The binder covered a mixed surface of a GNAT family acetyltransferase from Pseudomonadota: a group of strands with exposed hydrophobic side chains, an adjoining helix, and loops rich in polar and charged residues. The binder was a nanobody, and residues are numbered sequentially along each chain rather than by an antibody scheme.

Target sequence: MRVADHCLAVADLWVMSDDDDHAVAFMGLTDNSIDSLFVSPAHAGKGIGRQLVEHARSLAGPLMVDVNEQNLPAVGFYGRLGFRVTGQSERDNDGRPHPLLHMAMV

Starting nanobody: QVQLQESGGGLVQAGGSLRLSCAAAGRTLSTYQVGWFRQAPGKEREFVGTMAVKSGFAYYADSVKGRFIISRDNAKNTVYLQMNSLKPEDTAVYYCAAIRGAIADPNNADYWGQGTQVTVSS

The predicted pose of the binder on its target:
């Protein structure tokens, strides 16, 4: 399985493909901040998300990501990869606390 | 908070087309991944396709690849699912979901729409 760089006008996109060049996962990365991460459901639980993040770290250095605090599986995933909470958004457009955690590799 | 509303569902004959809309209020979708999911009666919710909205890159389940197209209109804060060559097995309630920083799957989106029914008759 290989990671391929598909650079788009707006953001760098990293795609992981199987041996038949079928995409199985992708990650959007702007500078060192992860914009999006997707792993095909058929390939879930195989460490593919970890592989994409580790590849991006090797190229861009320590990474950052914003994660909804209520999405406990995602917070756990990034925590296991060495991200720590560094802050959070405090309010949304209506003055309510914004649920995004700022996480960064230490 | 992101509030999502699907629209565009309905009854269509096999071979026909429909376009679903996922309109967001509260926040722009441009920093989100937007996924489409569907659930037929008695079945688990399944992945249909997703788009990293910032880049416009889309990925599709094998069962819909080549028939469904995700697109976006940032000015309207809306993501679309164009469904072509519809089959009876595409009959389901279709949901859009917004995901930030998370791995997309049927159970781990940050925000979900209410769903829109698509019925494909033979």
């Amino acid at each position: 399985m290989r990671v391929a760089d598909h650079c788009l006008a707006v953001a760098d996109l990293w795609v992981m493909s199987d041996d038949d060049d079928h995409a199985v996962a992708f990650m959007g990365l702007t500078d060192n901040s992860i914009d999006s991460l997707f792993v095909s459901p058929a390939h879930a639980g195989k460490g593919i998300g970890r592989q994409l993040v580790e590849h991006a770290r090797s190229l861009a250095g320590p990474l950052m990501v914003d994660v909804n605090e209520q999405n406990l599986p995602a917070v756990g995933f990034y925590g296991r990869l060495g991200f720590r909470v560094t802050g959070q958004s405090e309010r949304d457009n209506d003055g309510r606390p914004h649920p995004l955690l700022h996480m960064a590799m230490v | 908070q992101v509030q999502l509303q699907e629209s565009g569902g309905g009854l269509v004959q096999a071979g026909g087309s429909l376009r679903l809309s996922c309109a967001a209020a509260g926040r722009t979708l441009s920093t989100y991944q937007v996924g489409w999911f569907r659930q037929a009666p008695g079945k688990e919710r399944e992945f249909v396709g997703t788009m990293a909205v910032k880049s416009g890159f889309a990925y599709y389940a094998d069962s819909v690849k080549g028939r469904f197209i995700i697109s976006r209109d940032n000015a309207k804060n809306t993501v679309y699912l164009q469904m072509n060559s519809l089959k009876p097995e595409d009959t389901a309630v279709y949901y859009c979901a917004a995901i930030r920083g998370a791995i997309a799957d049927p159970n781990n989106a940050d925000y979900w729409g209410q769903g829109t029914q698509v019925t494909v008759s033979s």

All structures and outcomes were computed, not measured, so the binding effects, however plausible, remain predictions.

In the starting model, binder F47, T50, F57 and Y59 lay against a patch centred on target F26 and F38. In CDR3, I103 rested on target L37 and F77, and R100 formed a salt bridge with target D66. In CDR1, R27 reached target D92 and H98. Each variant was built on and compared with the baseline, the best design up to that point, initially the starting nanobody.

## Variant 1

The edits were R to G at position 100, G to M at position 101 and D to H at position 110. The predicted outcome for engagement of the target was a large loss. Binder G100 gave up the salt bridge to target D66. M101 lay against target I34, V65 and neighbouring residues, but lacked the glycine's backbone hydrogen bond to target Y78. H110 still bonded to target N71. The binder also shifted, possibly to accommodate the methionine.

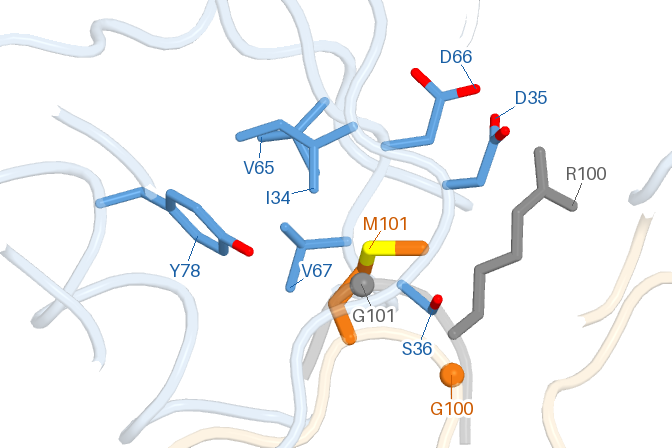
G to M at 101 and R to G at 100 near target I34, V65, D66 and Y78, with old side chains gray, new ones orange and target residues blue. Only one of the repeated predictions is pictured each time, with dashes for its possible hydrogen bonds; the text counts only contacts that most of the models share.

## Variant 2

This variant changed R to G at position 27 and T to S at position 50. In a word, the prediction was worse. Without a side chain, binder position 27 no longer reached target D92 or hydrogen-bonded to H98. Binder S50, a methyl group smaller than threonine, retained target F38 but lost F26. Either trimming could have been responsible.

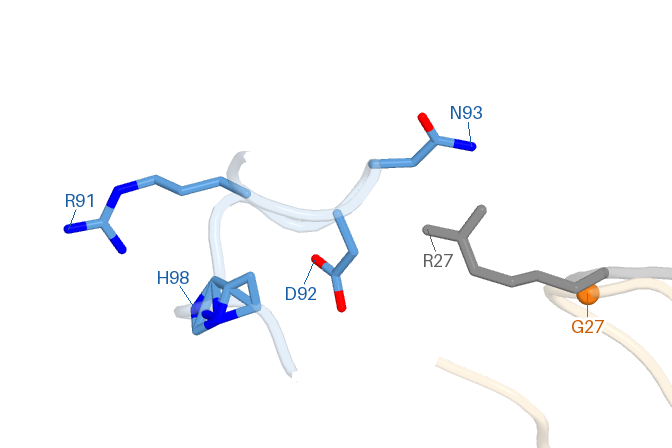
R to G at 27, with target R91, D92, N93 and H98.

## Variant 3

With Y to F at position 59, A to M at position 102 and A to N at position 104, the nanobody was expected to bind more weakly than the baseline. Binder F59 lacked the hydroxyl that had bonded to the backbone of target A23. M102 settled on target L37 and F77, while binder I103 left F77, suggesting competition for that surface. The polar N104 lost the alanine's contact with target F38.

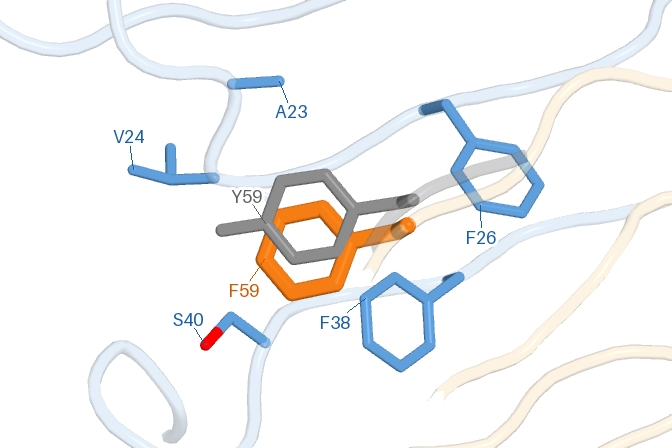
Y to F at 59, with target A23, V24, F26, F38 and S40.

## Variant 4

The modelled outcome of T to S at position 50 and N to S at position 108 was a large loss. In the baseline, binder T50 touched target F26 and F38, while N108 rested on target P73 and bonded through its backbone to N71. The variant could not be placed on the target with confidence, so no new contacts were available to explain the result.

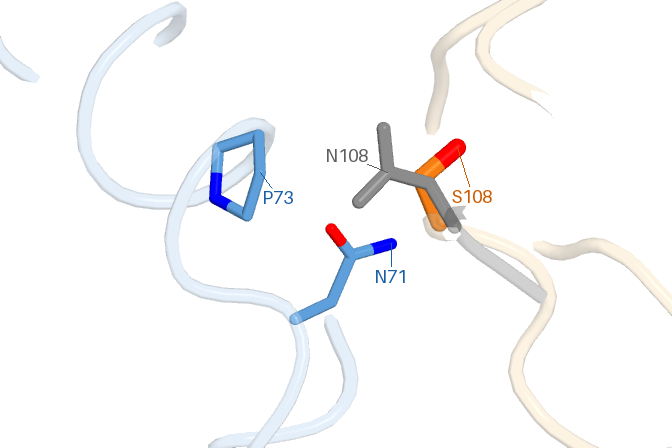
N to S at 108, with target N71 and P73.

## Variant 5

The edits S to T at position 55 and R to S at position 100 were, in short, predicted to be unfavourable. Binder T55 did not maintain the serine's contact with target L8. S100 was too short to replace the arginine's salt bridge to target D66 and only grazed target L100. The two effects could not be separated.

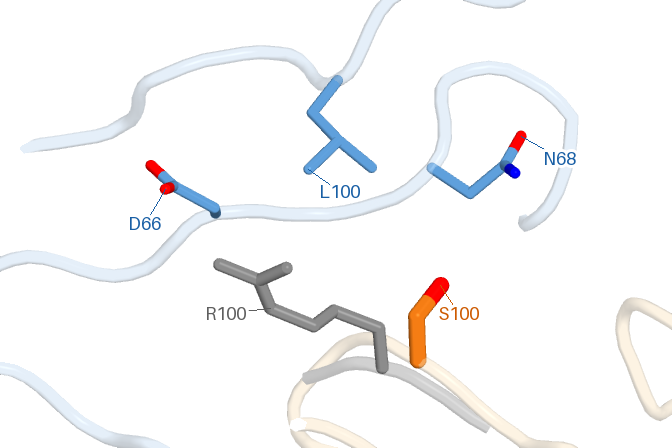
R to S at 100, with target D66, N68 and L100.

## Variant 6

A variant with V to P at position 53, K to R at position 54 and R to S at position 100 was expected to bind more tightly than the baseline. Binder P53 rested on target S36, where valine had made no lasting contact. R54 stayed on target V10 and exchanged the lysine's hydrogen bond to target T30 for a salt bridge to D35. Binder T28 also gained a backbone bond to target D94.

S100 again gave up target D66, so that salt bridge was evidently dispensable here. The new CDR2 contacts plausibly compensated, although no edit was tested alone. All three edits were carried forward as the new baseline.

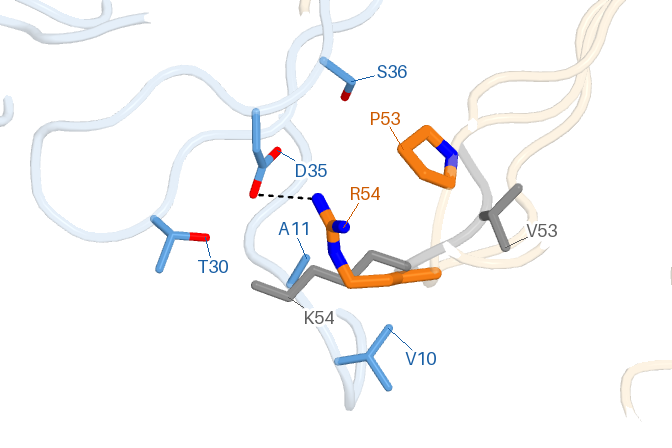
K to R at 54 and V to P at 53, with target V10, T30, D35 and S36.

## Variant 7

For Y to F at position 32 and Y to H at position 111, the computed outcome was a loss. Binder Y32 had only brushed target D92, and F32 made no stable contact. Y111 had lain against target H98, whereas the smaller H111 merely approached target N68. The bond from binder T28 to target D94 also disappeared.

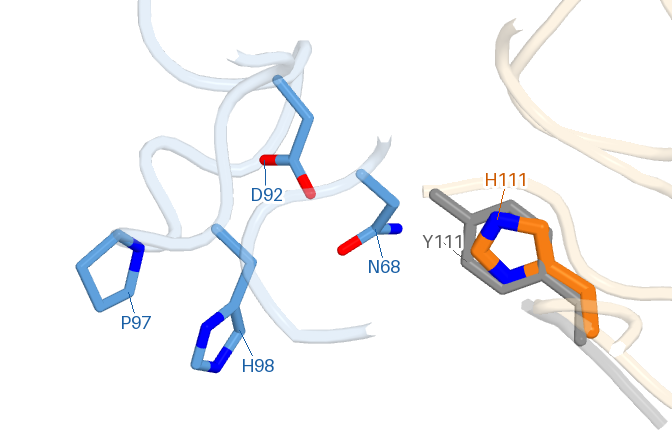
Y to H at 111, with target N68, D92, P97 and H98.

## Variant 8

Here R to H at position 27 accompanied T to S at position 50. Put simply, predicted binding was worse. Binder R27 now had a salt bridge to target D92, despite the like charge of target R96 nearby. The shorter, largely neutral H27 bonded to target D94 and touched R96, but formed no ion pair. Binder S50 drew away from both target F26 and F38.

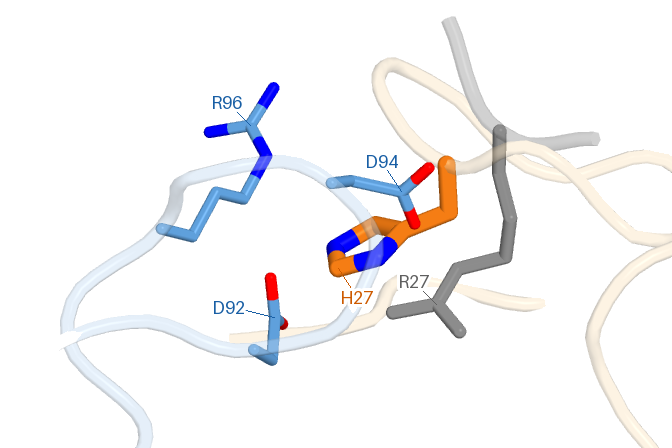
R to H at 27, with target D92, D94 and R96.

## Variant 9

After R to F at position 27 and F to V at position 57, much weaker binding than the baseline's was expected. Binder F27 could not pair with target D92 and found no lasting alternative. The ring of binder F57 had covered target L13, V15 and F26, whereas V57 touched only L8. Losing an ion pair and hydrophobic cover together may explain the size of the decline.

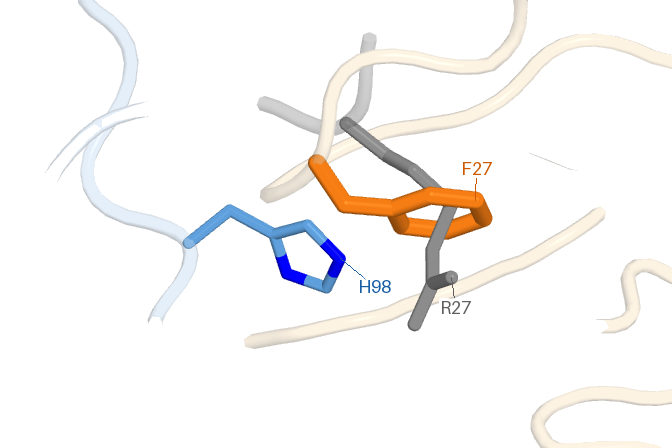
R to F at 27 near target H98, with the old binder superimposed on the new pose.

## Variant 10

The edits were R to Q at position 27, A to T at position 52 and I to T at position 103. Their predicted outcome was a loss. Uncharged binder Q27 scarcely reached target D92. T52 kept target F26 and added S36, while binder P53 moved from S36 to target D35. The smaller, more polar T103 lost the isoleucine's firm contact with target A74.

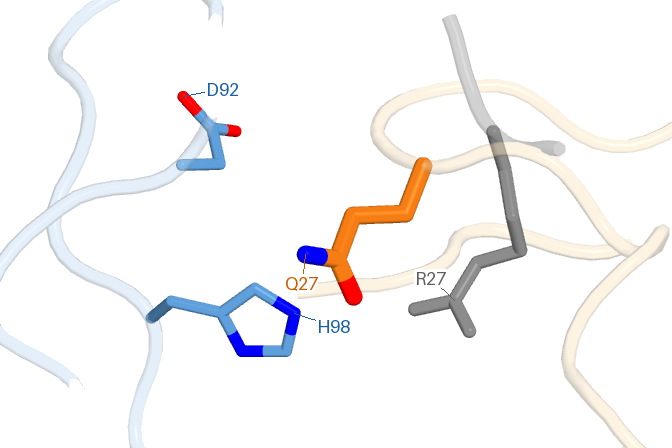
R to Q at 27 near target D92 and H98, with the old binder overlaid on the new pose.

## Variant 11

S to D at position 55 and I to M at position 103 were, in sum, predicted to be detrimental. Binder D55 brought a charge beside hydrophobic target L8 and hardly touched it. M103 left target A74 for L37, V39 and F77, while binder A104 lost L37. The methionine may thus have displaced a neighbour's contact in making its own.

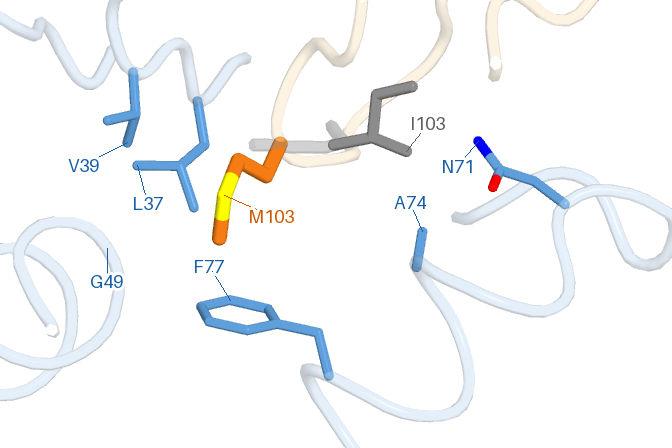
I to M at 103, with target L37, V39, A74 and F77.

## Variant 12

Combining Y to K at position 32, A to I at position 102 and Y to H at position 111 was expected to weaken binding greatly. Binder A102 had fitted against target I34 and S36, its backbone bonded to the backbone of target D66 and to Y78. I102 lost these bonds and lay instead among target L37, V39, A74 and F77, suggesting that the original site had little spare room. Binder K32 only skimmed target N93 and D94, and H111 exchanged target H98 for a bond to R96.

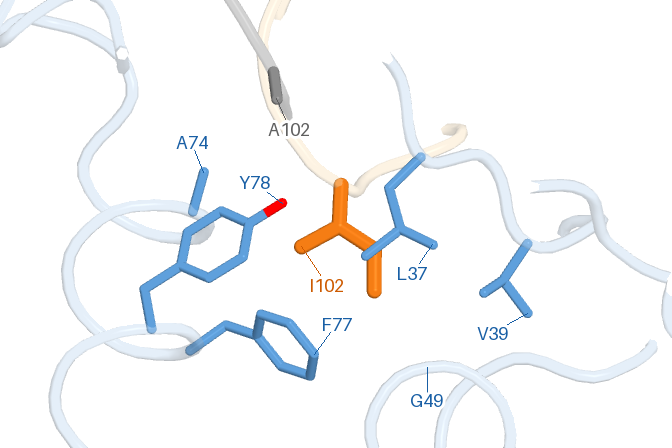
A to I at 102 near target L37, V39, A74 and F77, with the old binder superimposed on the new pose.

## Variant 13

The modelled outcome of I to V at position 103 and A to V at position 104 was a loss. The shorter binder V103 no longer sat firmly on target A74. V104 preserved the backbone bond to target V39 and the contact with L37, and added side-chain contact with V39 and F77. These additions apparently did not suffice, though either edit could have caused the decline.

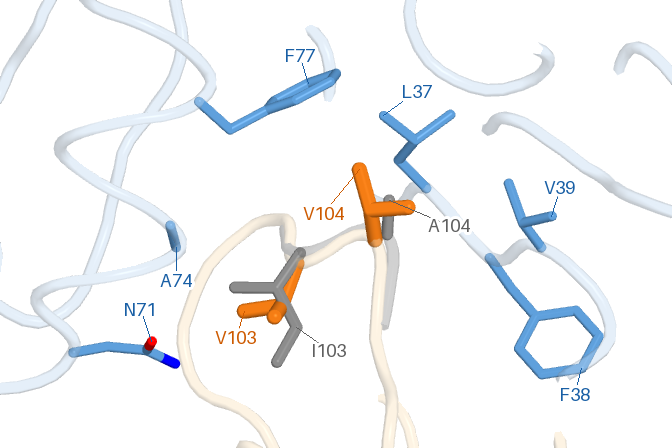
A to V at 104 and I to V at 103, with target L37, V39, A74 and F77.

## Variant 14

This variant carried A to G at position 52 and the reversion S to R at position 100. In a word, the prediction was worse. Binder G52 lacked the methyl group that had touched target F26. R100 recovered its salt bridge to target D66, but binder R54 lost its own to target D35, and P53 left target S36. One ion pair had in effect been traded for another.

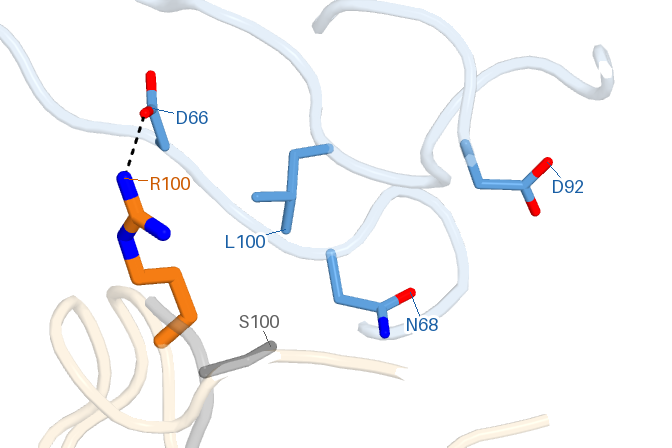
S to R at 100, with target D66, N68, D92 and L100.

## Variant 15

With Q to L at position 33, S to G at position 55 and I to F at position 103, one would expect weaker binding than the baseline's. Binder L33 touched target F26 as glutamine had, while G55 lost target L8. F103 spread across target P73, A74 and F77. Any benefit from this ring may have been offset elsewhere, since binder R54 lost its salt bridge to target D35 and T28 its bond to target D94.

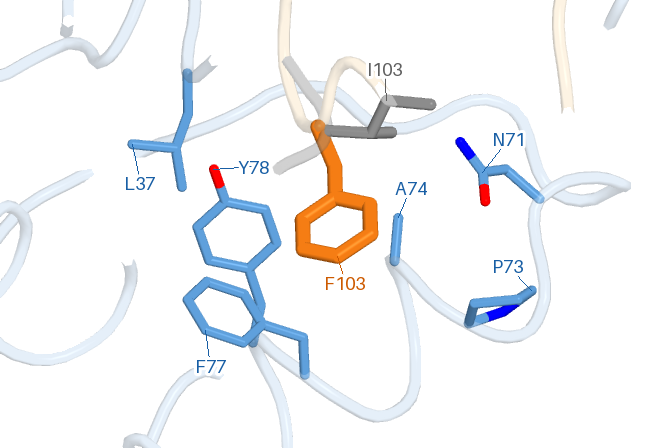
I to F at 103, with target L37, P73, A74 and F77.

## Variant 16

For Y to F at position 59 and D to N at position 110, the computed outcome was a loss. Binder F59 remained against target A23, F38 and S40, but could not reproduce the tyrosine's hydrogen bond to S40. N110 stayed beside target N68 without the aspartate's bond to N71. Both edits, though conservative, removed a polar link.

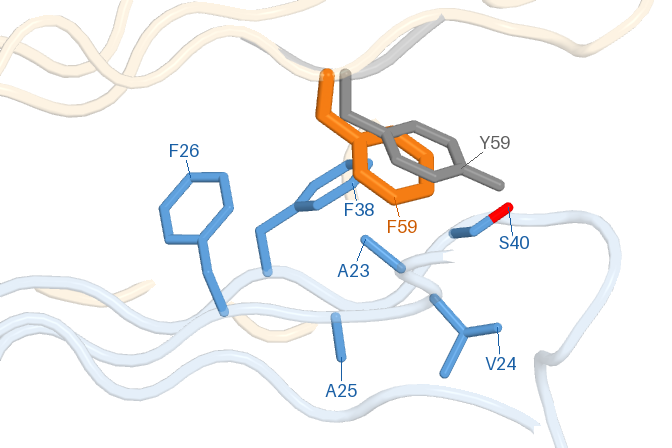
Y to F at 59, with target A23, V24, F38 and S40.

## Variant 17

The edits were T to H at position 28, A to I at position 104 and N to H at position 108. In short, predicted binding was worse. Binder H28 lost the backbone bond to target D94. I104 moved from target L37 to F38 and gave up the backbone pairing with V39, perhaps because of its bulk. Binder H108 still bonded to target N71 but left P73.

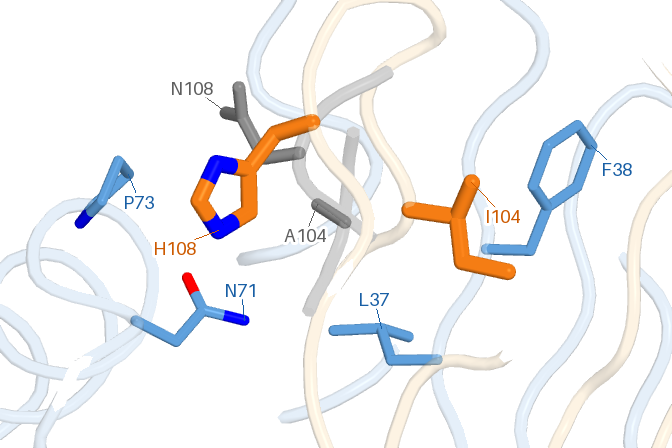
A to I at 104 and N to H at 108 near target L37, F38, N71 and P73, with the old binder overlaid on the new pose.

## Variant 18

A variant with Q to M at position 33, P to V at position 53 and A to S at position 102 was expected to bind far more weakly. Binder M33 extended from target F26 to S36 and F38, but V53 lost the proline's contact with S36. S102 rested on target Y78 without the alanine's backbone bonds to D66 and Y78. Even a small polar addition may have disturbed this part of CDR3.

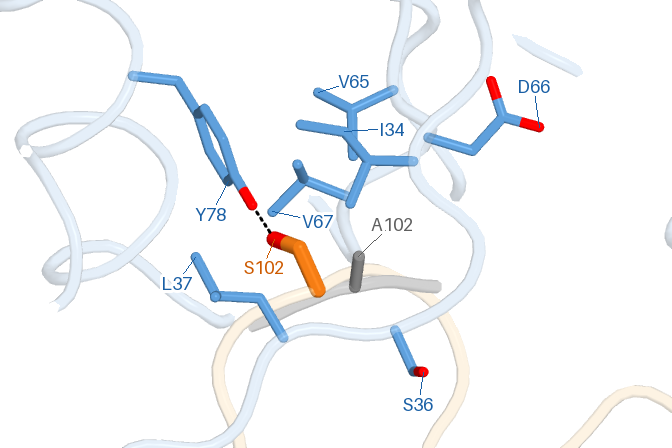
A to S at 102, with target I34, S36, D66 and Y78.

## Variant 19

The predicted outcome of Y to S at position 59 and I to Y at position 103 was an improvement. Binder S59 kept target F38 and used its hydroxyl to bond to the backbone of target A23, which binder F57 now also touched. Y103 extended the isoleucine's contact with target A74 to P73 and F77, a hydrophobic helix face suited to a flat ring. Binder S100 gained a bond to target N68.

Phenylalanine at 103 had covered the same residues in an unfavourable variant, so the ring alone could not be credited. Both edits were carried forward.

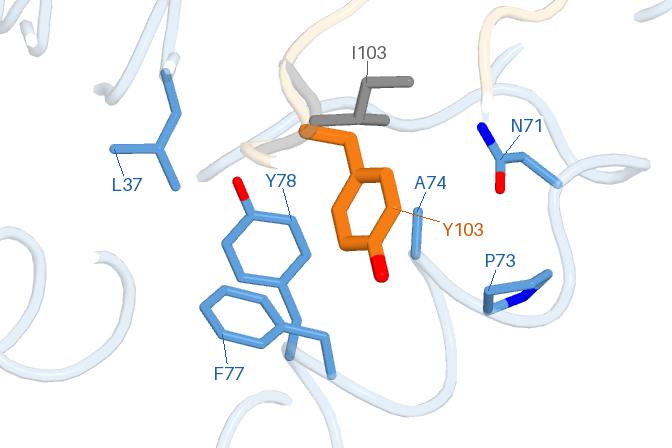
I to Y at 103, with target N71, P73, A74 and F77.

## Final design and interface preferences

Variant 19 was the best design overall, with a confidently modelled interface. It differed from the start by V to P at 53, K to R at 54, Y to S at 59, R to S at 100 and I to Y at 103.

Final nanobody: QVQLQESGGGLVQAGGSLRLSCAAAGRTLSTYQVGWFRQAPGKEREFVGTMAPRSGFASYADSVKGRFIISRDNAKNTVYLQMNSLKPEDTAVYYCAAISGAYADPNNADYWGQGTQVTVSS

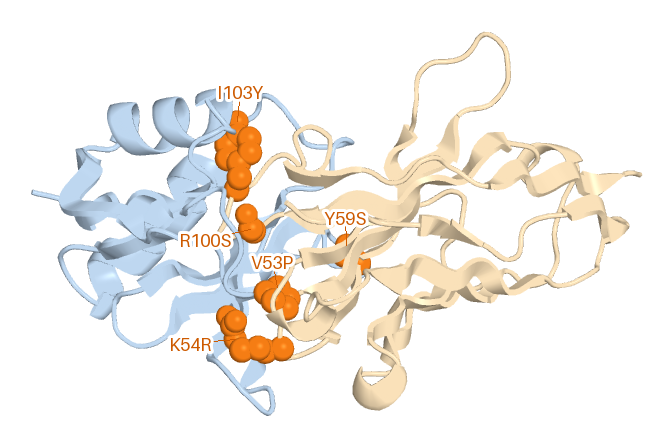
The final complex, with the target pale blue, the binder pale orange and side chains that differ from the start as orange spheres.

Because edits came in groups, the preferences at individual positions were inferred. The predictions favoured hydrophobic cover of the target strands, with binder F47, T50, A52 and F57 over the patch around target F26 and F38, P53 against target S36, and an aromatic residue, here tyrosine, at binder position 103 on target P73, A74 and F77. They also favoured alanine at binder positions 102 and 104, where the backbone paired with target D66 and V39.

Around this core, the predictions favoured arginine at binder position 27 for target D92 and D94, and at position 54 for target D35. A hydroxyl at binder position 59, serine at 55, and N108 and D110 beside target N71 completed the preferred arrangement. Serine sufficed at binder position 100.

The predictions argued against replacing binder R27, shrinking the side chains at positions 50, 52, 57 or 103, removing the hydroxyl at 59, or enlarging 102 or 104. Added side-chain contacts generally did not help when backbone hydrogen bonds or salt bridges were lost alongside them.